# Designing a nanobody against an MBL fold metallo-hydrolase

The target was an MBL fold metallo-hydrolase from Pseudomonadota.

Target sequence: MTGPGTNTYLLGNEQVAVLDPGPAIPEHIEAIIAAGAGRIRWIVCTHTHPDHSPAWQAVAEATGAEVLGALPADDRFQDDTFQPTTELSHDYLLETPEFRLRALHTPGHVSNHFCFLLEEEGMLFAGDHIMKGSTVVIVPPGGDMKAYIESLQLLLDYPLQNIAPGHGEVIDDPRAEVAHLVEHRLRRERKVVAGLTQLGRAHADALVKVVYDDVDEDRHEWAKLSMAAHLIKLQQEQQARQHPDESWELEEDGAS

Starting nanobody, numbered sequentially along its chain: QVQLQESGGGLVMTGGSLRLSCAVSGRTVSSLNMAWFRQAPGKEREFVSGMLAFIDFTYSADSVKDRFTISRDKTKNTVYLQMNSLKPEDTAVYYCAALDGSADVVDLGDDDYLYWGQGTQVTVSS

Predicted structure:
């Protein structure tokens, strides 16, 4: 089952889990309840942005379902109604007579993000960790580029067959998609390092023109947000530092 | 289905003001990256102003950034474009557009804005 722009999945036959119930829109809520046909037992949320979790309350009230997910570290721009009956941790297993659904903590887009692996089919429900046809936004302070890349690589430890994203169509080659996404981010990060090498100490306004020279200048104000995520990762890895005037510079050891 | 409906266009004198509205249905406005575009006759469509879903950030094109302000009202599920100090060069059809808030607007490869309104005409007379 898919809604416009955001996918809601129903898992199981006799006992049903609803994954990412979506926005609290009456028609959508009614469609979920009808599709569950009185068999909904669990609501499972990848994260708590307004297009993924908010229908949880109405669906739980109508069905008595258990609610699984994680609370965010920072609740700005999040579903402030969300109250899980079970707060997830990495590797939590929802085991039913019909399926095993394993929760994988995948911070990056947002700190409370989980992917879910349907173990029988090797189907990963990726929420907003992986989207087909586009890259997911990773911008500070909510987004964390280091965590994002590490969370992508973590998925390679699991026997994935397909990826069902929060948006778009099923992805049939999970390992290739993960590798592509990691390389995409690392390629941009190498341009950040090259830009700082070329300019020395630089403010974001100058740096973005070098790092995003392949992107139209009318997008550079938005690009600076993604660039900041890379710069923060480089700082966390002791390869770059930010000065009090907000300019950036490579660390001496990293630059040598 | 996500639907976008613009309103508020019209005829205005140079130096005047208008506020455009974009009513959003099918999704909450807070989950969408929202933007205004415009297209003058015989010209390509161009970006005017935008706002991101999950961060307090707005941006406008250089040609309008001191005059135009984008905003949203969550209770009315509506996005606005406040246009001040209008010039004849601002004459165009103005479109509201939306993209999933989780999509990175900088790295649009195969992703265009998914949802578009029908447009509203703004005419600035001398």
């Amino acid at each position: 089952m898919t809604g416009p722009g955001t996918n809601t999945y129903l898992l199981g036959n006799e006992q049903v889990a609803v994954l990412d119930p979506g926005p609290a829109i009456p028609e959508h809520i009614e469609a979920i309840i009808a599709a569950g046909a009185g068999r909904i037992r669990w609501i499972v949320c990848t994260h708590t942005h307004p297009d993924h979790s908010p229908a949880w309350q109405a669906v739980a009230e109508a069905t008595g379902a258990e609610v699984l997910g994680a609370l965010p570290a920072d609740d700005r721009f999040q579903d402030d109604t969300f109250q899980p009956t079970t707060e997830l941790s990495h590797d939590y297993l929802l085991e039913t007579p019909e399926f095993r659904l394993r929760a994988l903590h995948t911070p990056g887009h947002v700190s409370n993000h989980f992917c879910f692996l349907l173990e029988e089919e090797g189907m990963l429900f990726a929420g907003d960790h992986i989207m087909k046809g586009s890259t997911v936004v990773i911008v500070p302070p909510g987004g964390d580029m280091k965590a994002y890349i590490e969370s992508l690589q973590l998925l390679l430890d699991y026997p994935l067959q397909n990826i069902a994203p929060g948006h778009g169509e099923v992805i049939d080659d999970p390992r290739a998609e993960v590798a592509h996404l990691v390389e995409h981010r690392l390629r941009r990060e190498r341009k950040v390092v090259a830009g700082l090498t070329q300019l020395g100490r630089a403010h974001a306004d100058a740096l973005v023109k070098v790092v995003y020279d392949d992107v139209d200048e009318d997008r550079h104000e938005w690009a600076k947000l993604s660039m900041a995520a890379h710069l923060i990762k480089l700082q966390q890895e002791q390869q770059a530092r930010q000065h009090p005037d907000e300019s950036w510079e490579l660390e001496e050891d990293g630059a040598s | 289905q996500v639907q976008l409906q613009e309103s508020g266009g019209g005829l205005v004198m140079t130096g005047g003001s208008l506020r455009l509205s974009c009513a959003v249905s099918g999704r909450t406005v807070s989950s969408l990256n929202m933007a205004w575009f415009r297209q003058a006759p015989g010209k390509e469509r161009e970006f005017v102003s935008g706002m991101l879903a999950f961060i307090d950030f707005t941006y406008s094109a250089d040609s309008v950034k001191d005059r135009f302000t984008i905003s949203r009202d969550k209770t009315k599920n509506t996005v606005y474009l406040q246009m001040n100090s209008l010039k004849p060069e601002d004459t165009a059809v103005y479109y509201c557009a939306a993209l999933d808030g989780s999509a990175d607007v900088v790295d649009l490869g195969d992703d265009d804005y998914l949802y578009w309104g029908q447009g509203t005409q703004v005419t600035v007379s001398s």

All structures and binding outcomes here are computed predictions, with no experiment behind them.

## Step 1: V105I

V105I, in CDR3, was modeled and appeared to leave binding about the same. Isoleucine kept valine's contact with target W222 and added a backbone hydrogen bond to target R219, without evident benefit. The starting sequence remained the working design.

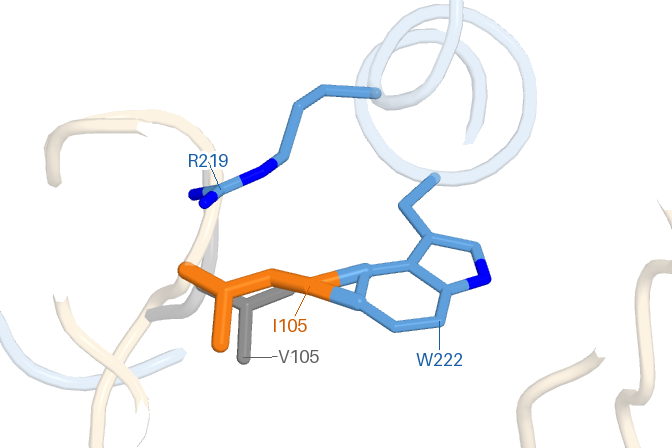
V105I near target R219 and W222, with the old side chain gray, the new one orange and target residues blue. Throughout, dashed lines are the polar contacts of just the one model drawn; a bond that most other predictions lack is treated as absent in the text.

## Step 2: V106D

With V106D, in CDR3, predicted affinity increased. Valine had rested against target Y212, W222 and A223. Aspartate exchanged those contacts for a salt bridge with target R188, while binder D107 lost its links to R188 and H184. Position 106 may have been the better place from which to meet that positive charge. V106D entered the working design.

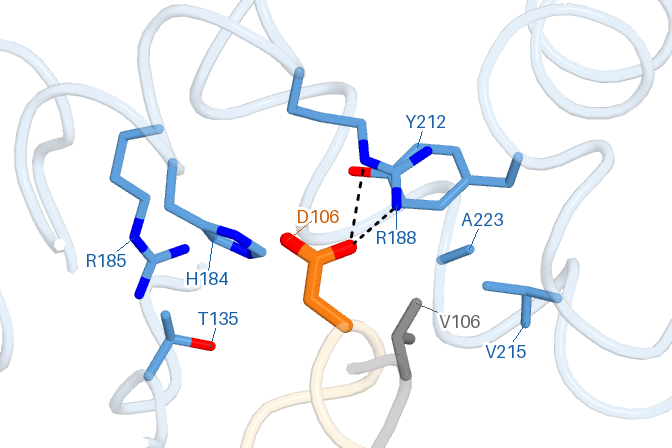
V106D among target H184, R185, R188, Y212 and A223.

## Step 3: F57Y

Versus the working design, F57Y in CDR2 was predicted to bind worse. Phenylalanine had lain against target E221, W222 and L225. Tyrosine added hydrogen bonds to the side chain and backbone of E221 but lost W222. The polar gains apparently did not repay the lost aromatic contact, and F57 stayed.

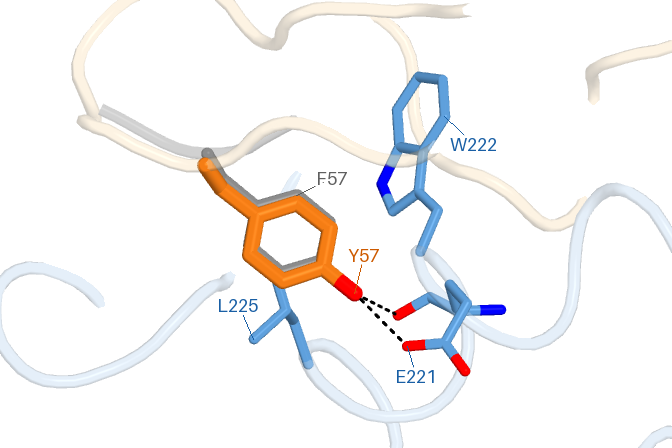
F57Y beside target E221, W222 and L225.

## Step 4: N33T and Y113I

With N33T in CDR1 and Y113I in CDR3, modeled binding weakened. Threonine pressed against target W222, which asparagine had only grazed, while isoleucine lost tyrosine's faint contact with target R219. The binder shifted, separating its S31 from target D51 and its F54 from target H49. Neither mutation could be blamed alone, and both were dropped.

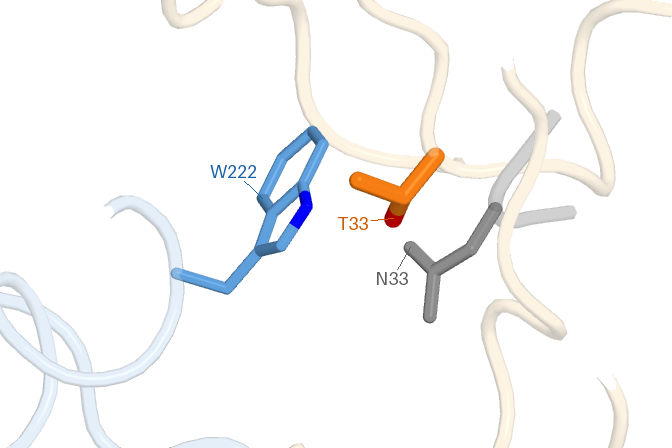
N33T next to target W222.

## Step 5: F57W and G101A

In this binder, F57W with the CDR3 mutation G101A greatly reduced predicted binding. Tryptophan retained target L225 but lost E221 and W222, perhaps because its larger ring fitted poorly. Alanine, like glycine, merely brushed target V137, although replacing a glycine can also restrict a loop. The pair was discarded.

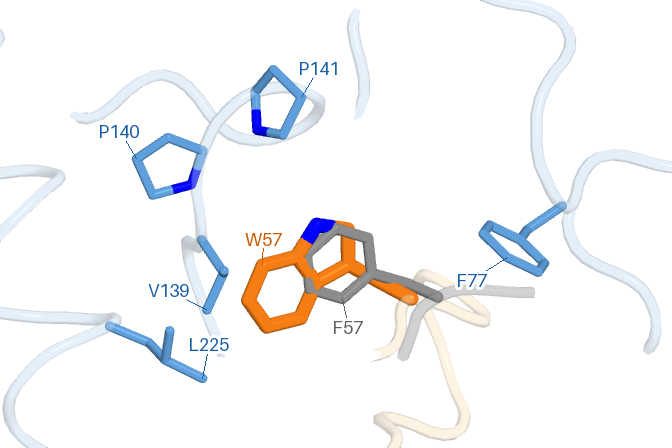
F57W near target F77, V139 and L225, with the old binder laid onto the new pose.

## Step 6: F54L and L108I

In a word, the prediction for F54L in CDR2 with L108I in CDR3 was neutral. Leucine 54 kept the ring's contact with target H49 but lost P50, and isoleucine 108 met target W222 as leucine had. Both positions stayed hydrophobic, which may explain the tolerance. The working design was unchanged.

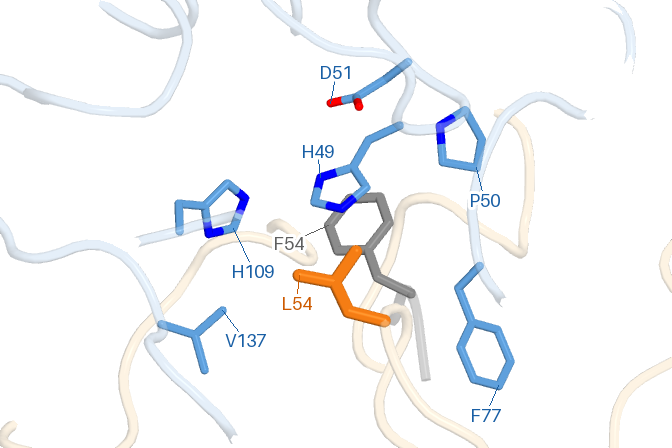
F54L beside target H49, P50 and D51.

## Step 7: S102R

S102R, in CDR3, appeared in the model to leave binding unaffected. Arginine preserved serine's contact with target M131 and its backbone hydrogen bond to V137. It also reached target D128, V136 and H167 and formed a salt bridge with D51. The cost of burying a long, charged side chain may have offset these gains, and S102 stayed.

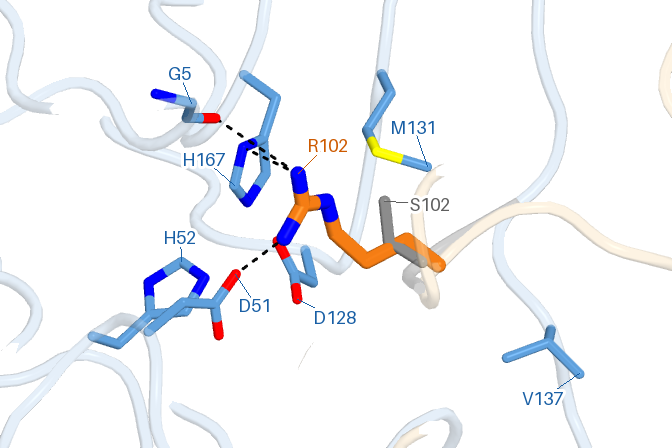
S102R among target D51, D128, M131, V137 and H167.

## Step 8: D104N and L108D

Given D104N and L108D, both in CDR3, expected affinity decreased. Asparagine 104 kept the backbone hydrogen bond to target T135 but lost the salt bridge with R185 and the hydrogen bond to S226. Aspartate 108 gave up leucine's contact with target W222, and binder D106 lost target R188. Removing either the charge or the hydrophobic contact could have been responsible. Neither mutation was kept.

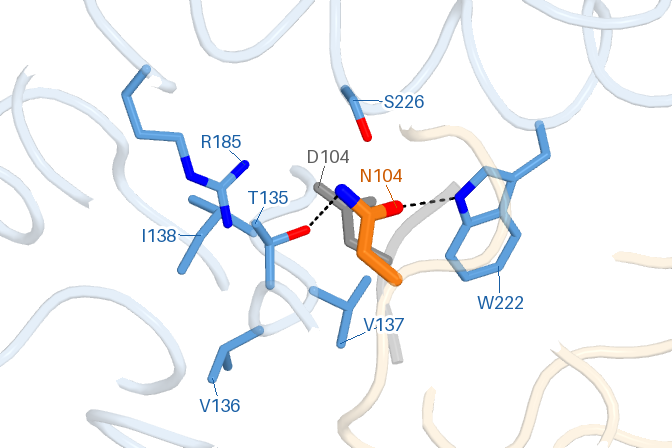
D104N among target T135, V137, R185, W222 and S226.

## Step 9: V105Y and D110R

The CDR3 pair V105Y and D110R was predicted to bind worse than the working design. Tyrosine held target W222 but traded A223 for R219. Arginine removed a like-charge approach to target D216 yet found no stable partner. Binder D106 again lost its salt bridge with target R188, possibly because the bulky tyrosine displaced the loop. Both were set aside.

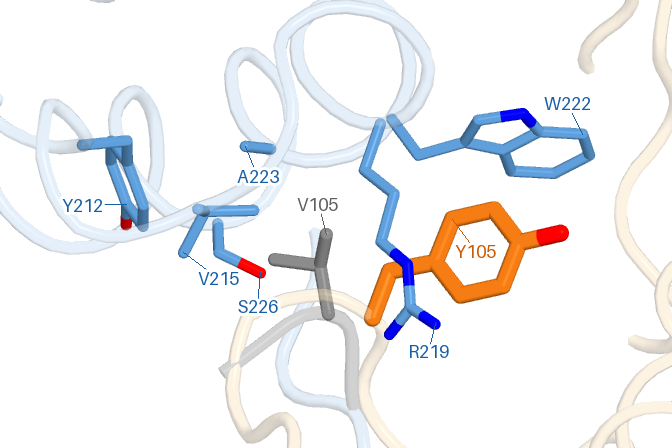
V105Y near target R219, W222 and A223.

## Step 10: L52Y and D112L

With L52Y in CDR2 and D112L in CDR3, predicted binding weakened sharply. Leucine 52 had touched target W222, and tyrosine also reached V137, V139 and L225. Leucine 112 just skimmed target R219, where aspartate had made no lasting contact. The binder moved, and its F57 lost target E221. Crowding at 52 was one possible cause, and the pair was dropped.

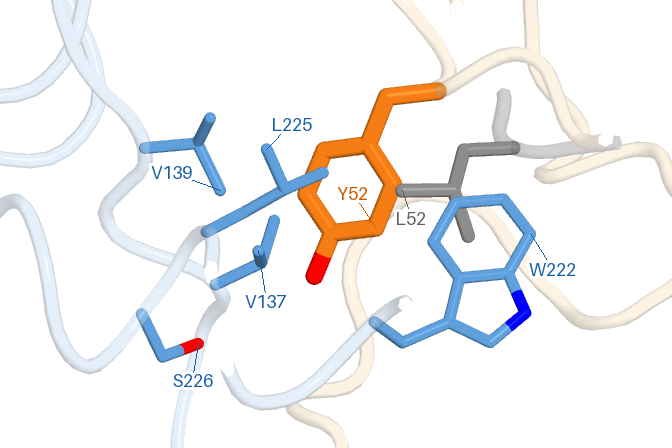
L52Y among target V137, V139, W222 and L225.

## Step 11: Y113Q

In this binder, Y113Q reduced modeled binding. Both side chains only grazed target R219, so their direct contacts did not explain the result. The binder shifted, its L52 leaving target W222 and its S31 leaving target D51. Since Y113I had also accompanied a shift, tyrosine may have supported the shape of CDR3. It was retained.

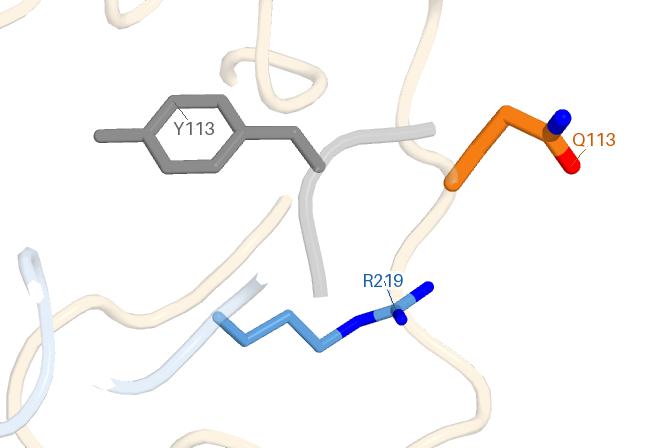
Y113Q near target R219, with the old binder laid onto the new pose.

## Step 12: D106N

The one-word prediction for D106N was worse. Asparagine, similar in size to aspartate but neutral, lost the salt bridge with target R188 and settled against A223 as the binder shifted. Together with V106D, this suggested that the negative charge itself mattered. D106 stayed.

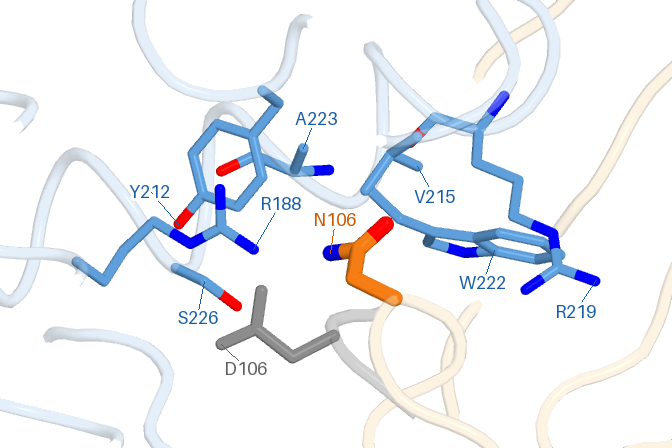
D106N near target R188, Y212 and A223.

## Step 13: D100E

Modeling D100E, in CDR3, showed no clear effect on binding. Glutamate lost aspartate's hydrogen bond to target H167 and remained close to the like-charged target D51. That hydrogen bond seemed to contribute little, and the working design kept D100.

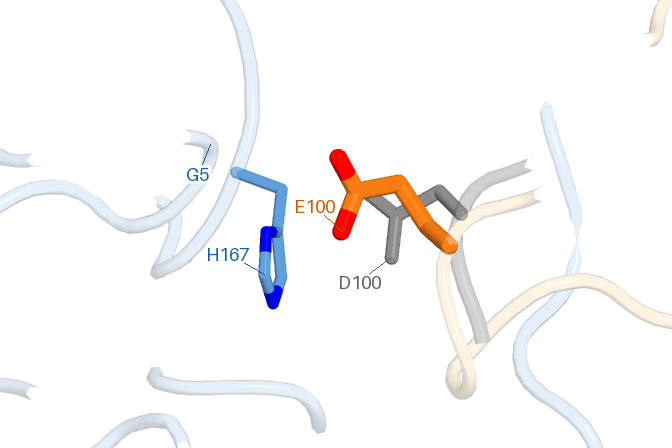
D100E near target G5 and H167.

## Step 14: G26Q and S102I

With G26Q in CDR1 and S102I, affinity was expected to stay put. Position 26 exchanged a glancing contact with target P4 for one with I25. Isoleucine 102 kept target M131 and the backbone bond to V137 and added contacts with D128, V136 and H167, while binder D104 lost its backbone bond to target T135. As with arginine, filling this space brought no net gain, and neither mutation was adopted.

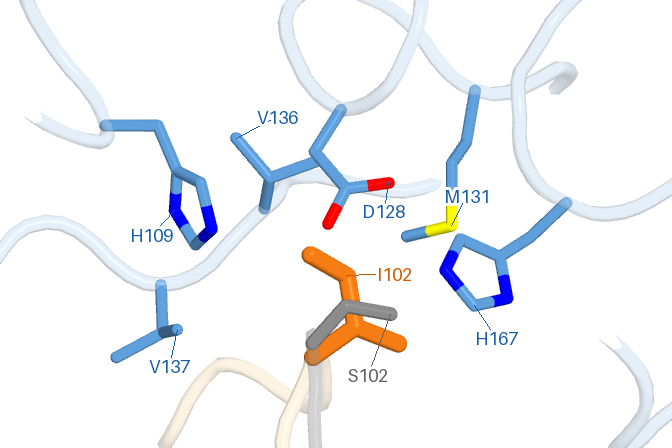
S102I among target D128, M131, V136, V137 and H167.

## Step 15: F54W and F57S

Against the working design, F54W with F57S was predicted to bind far worse. Tryptophan 54 moved from target H49 and P50 to D51 and H167. Serine 57 lost target E221, W222 and L225, and the binder shifted. Removing that ring plausibly cost hydrophobic burial, although the tryptophan may have contributed. Both were discarded.

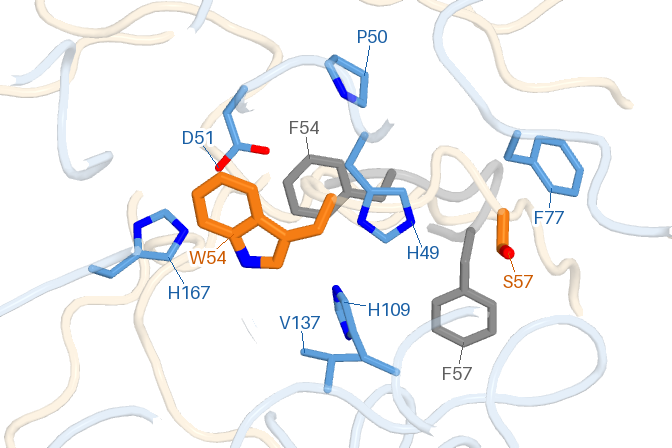
F54W and F57S, with target H49, P50, D51, F77 and H167.

## Step 16: F54L and L108V

With F54L and L108V, predicted binding improved. Leucine 54 again kept target H49 and lost P50, valine 108 maintained contact with target W222, and binder framework residue F47 gained target R219. Only position 108 differed from step 6, so valine seemed to fit better than isoleucine when paired with L54, though the contacts did not show why. Both mutations joined the working design.

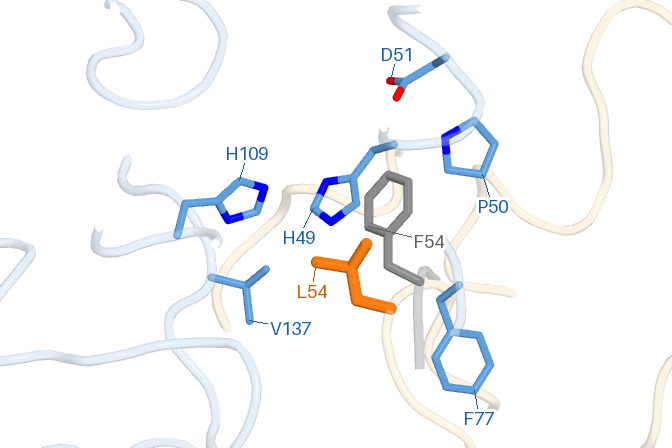
F54L near target H49, P50 and F77.

## Step 17: D110N

In this binder, D110N did not appreciably alter predicted binding. Aspartate had formed a salt bridge with target R219 while lying near the negative D216. Asparagine replaced both with a hydrogen bond to R219, so the lost attraction and relieved repulsion may have canceled. D110 stayed.

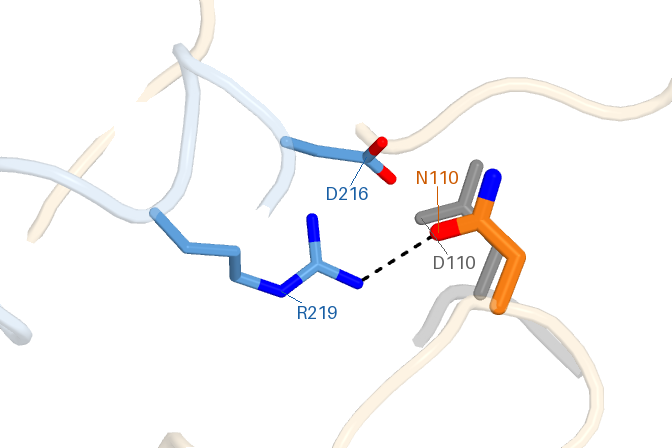
D110N beside target D216 and R219.

## The final design

The best design overall carried F54L, V106D and L108V. It was predicted to bind far better than the starting nanobody, with a confidently modeled interface.

Final sequence: QVQLQESGGGLVMTGGSLRLSCAVSGRTVSSLNMAWFRQAPGKEREFVSGMLALIDFTYSADSVKDRFTISRDKTKNTVYLQMNSLKPEDTAVYYCAALDGSADVDDVGDDDYLYWGQGTQVTVSS

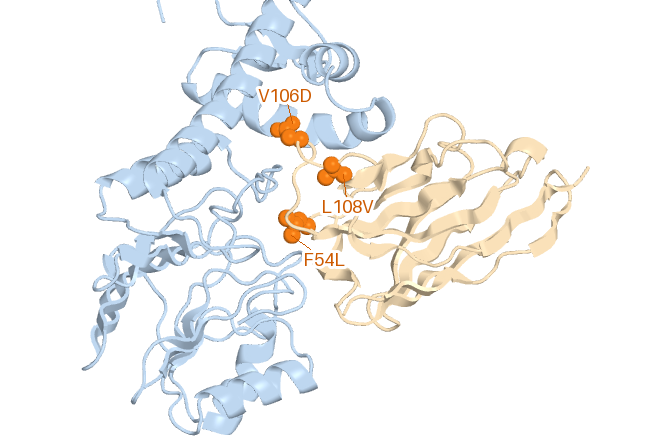
The final complex, with the target pale blue, the binder pale orange and side chains that differ from the start as orange spheres.

## What this target wants from a binder

The predictions favored hydrophobic packing around target W222, supplied by binder L52, F57, Y59, V105 and V108. Phenylalanine was preferred at 57, where every replacement lost W222. Compact aliphatic side chains suited 105 and 108, the latter best as valine alongside L54, which met target H49.

They also favored acidic side chains facing target R185 and R188. The evidence was clearest for binder D106 and less direct for D104, which was only changed in a pair. Backbone hydrogen bonds from binder 102 and 104 to target V137 and T135 further anchored CDR3, while binder R27, never varied, paired with target D51.

The predictions argued against neutralizing D106 or replacing F57 or Y113. Larger aromatics at 52, 54 and 105, and aspartate at 108, also deserved caution, though each appeared only in a double mutation. Extra contacts at 102 brought no predicted gain, and small changes at 100 and 110 made little difference.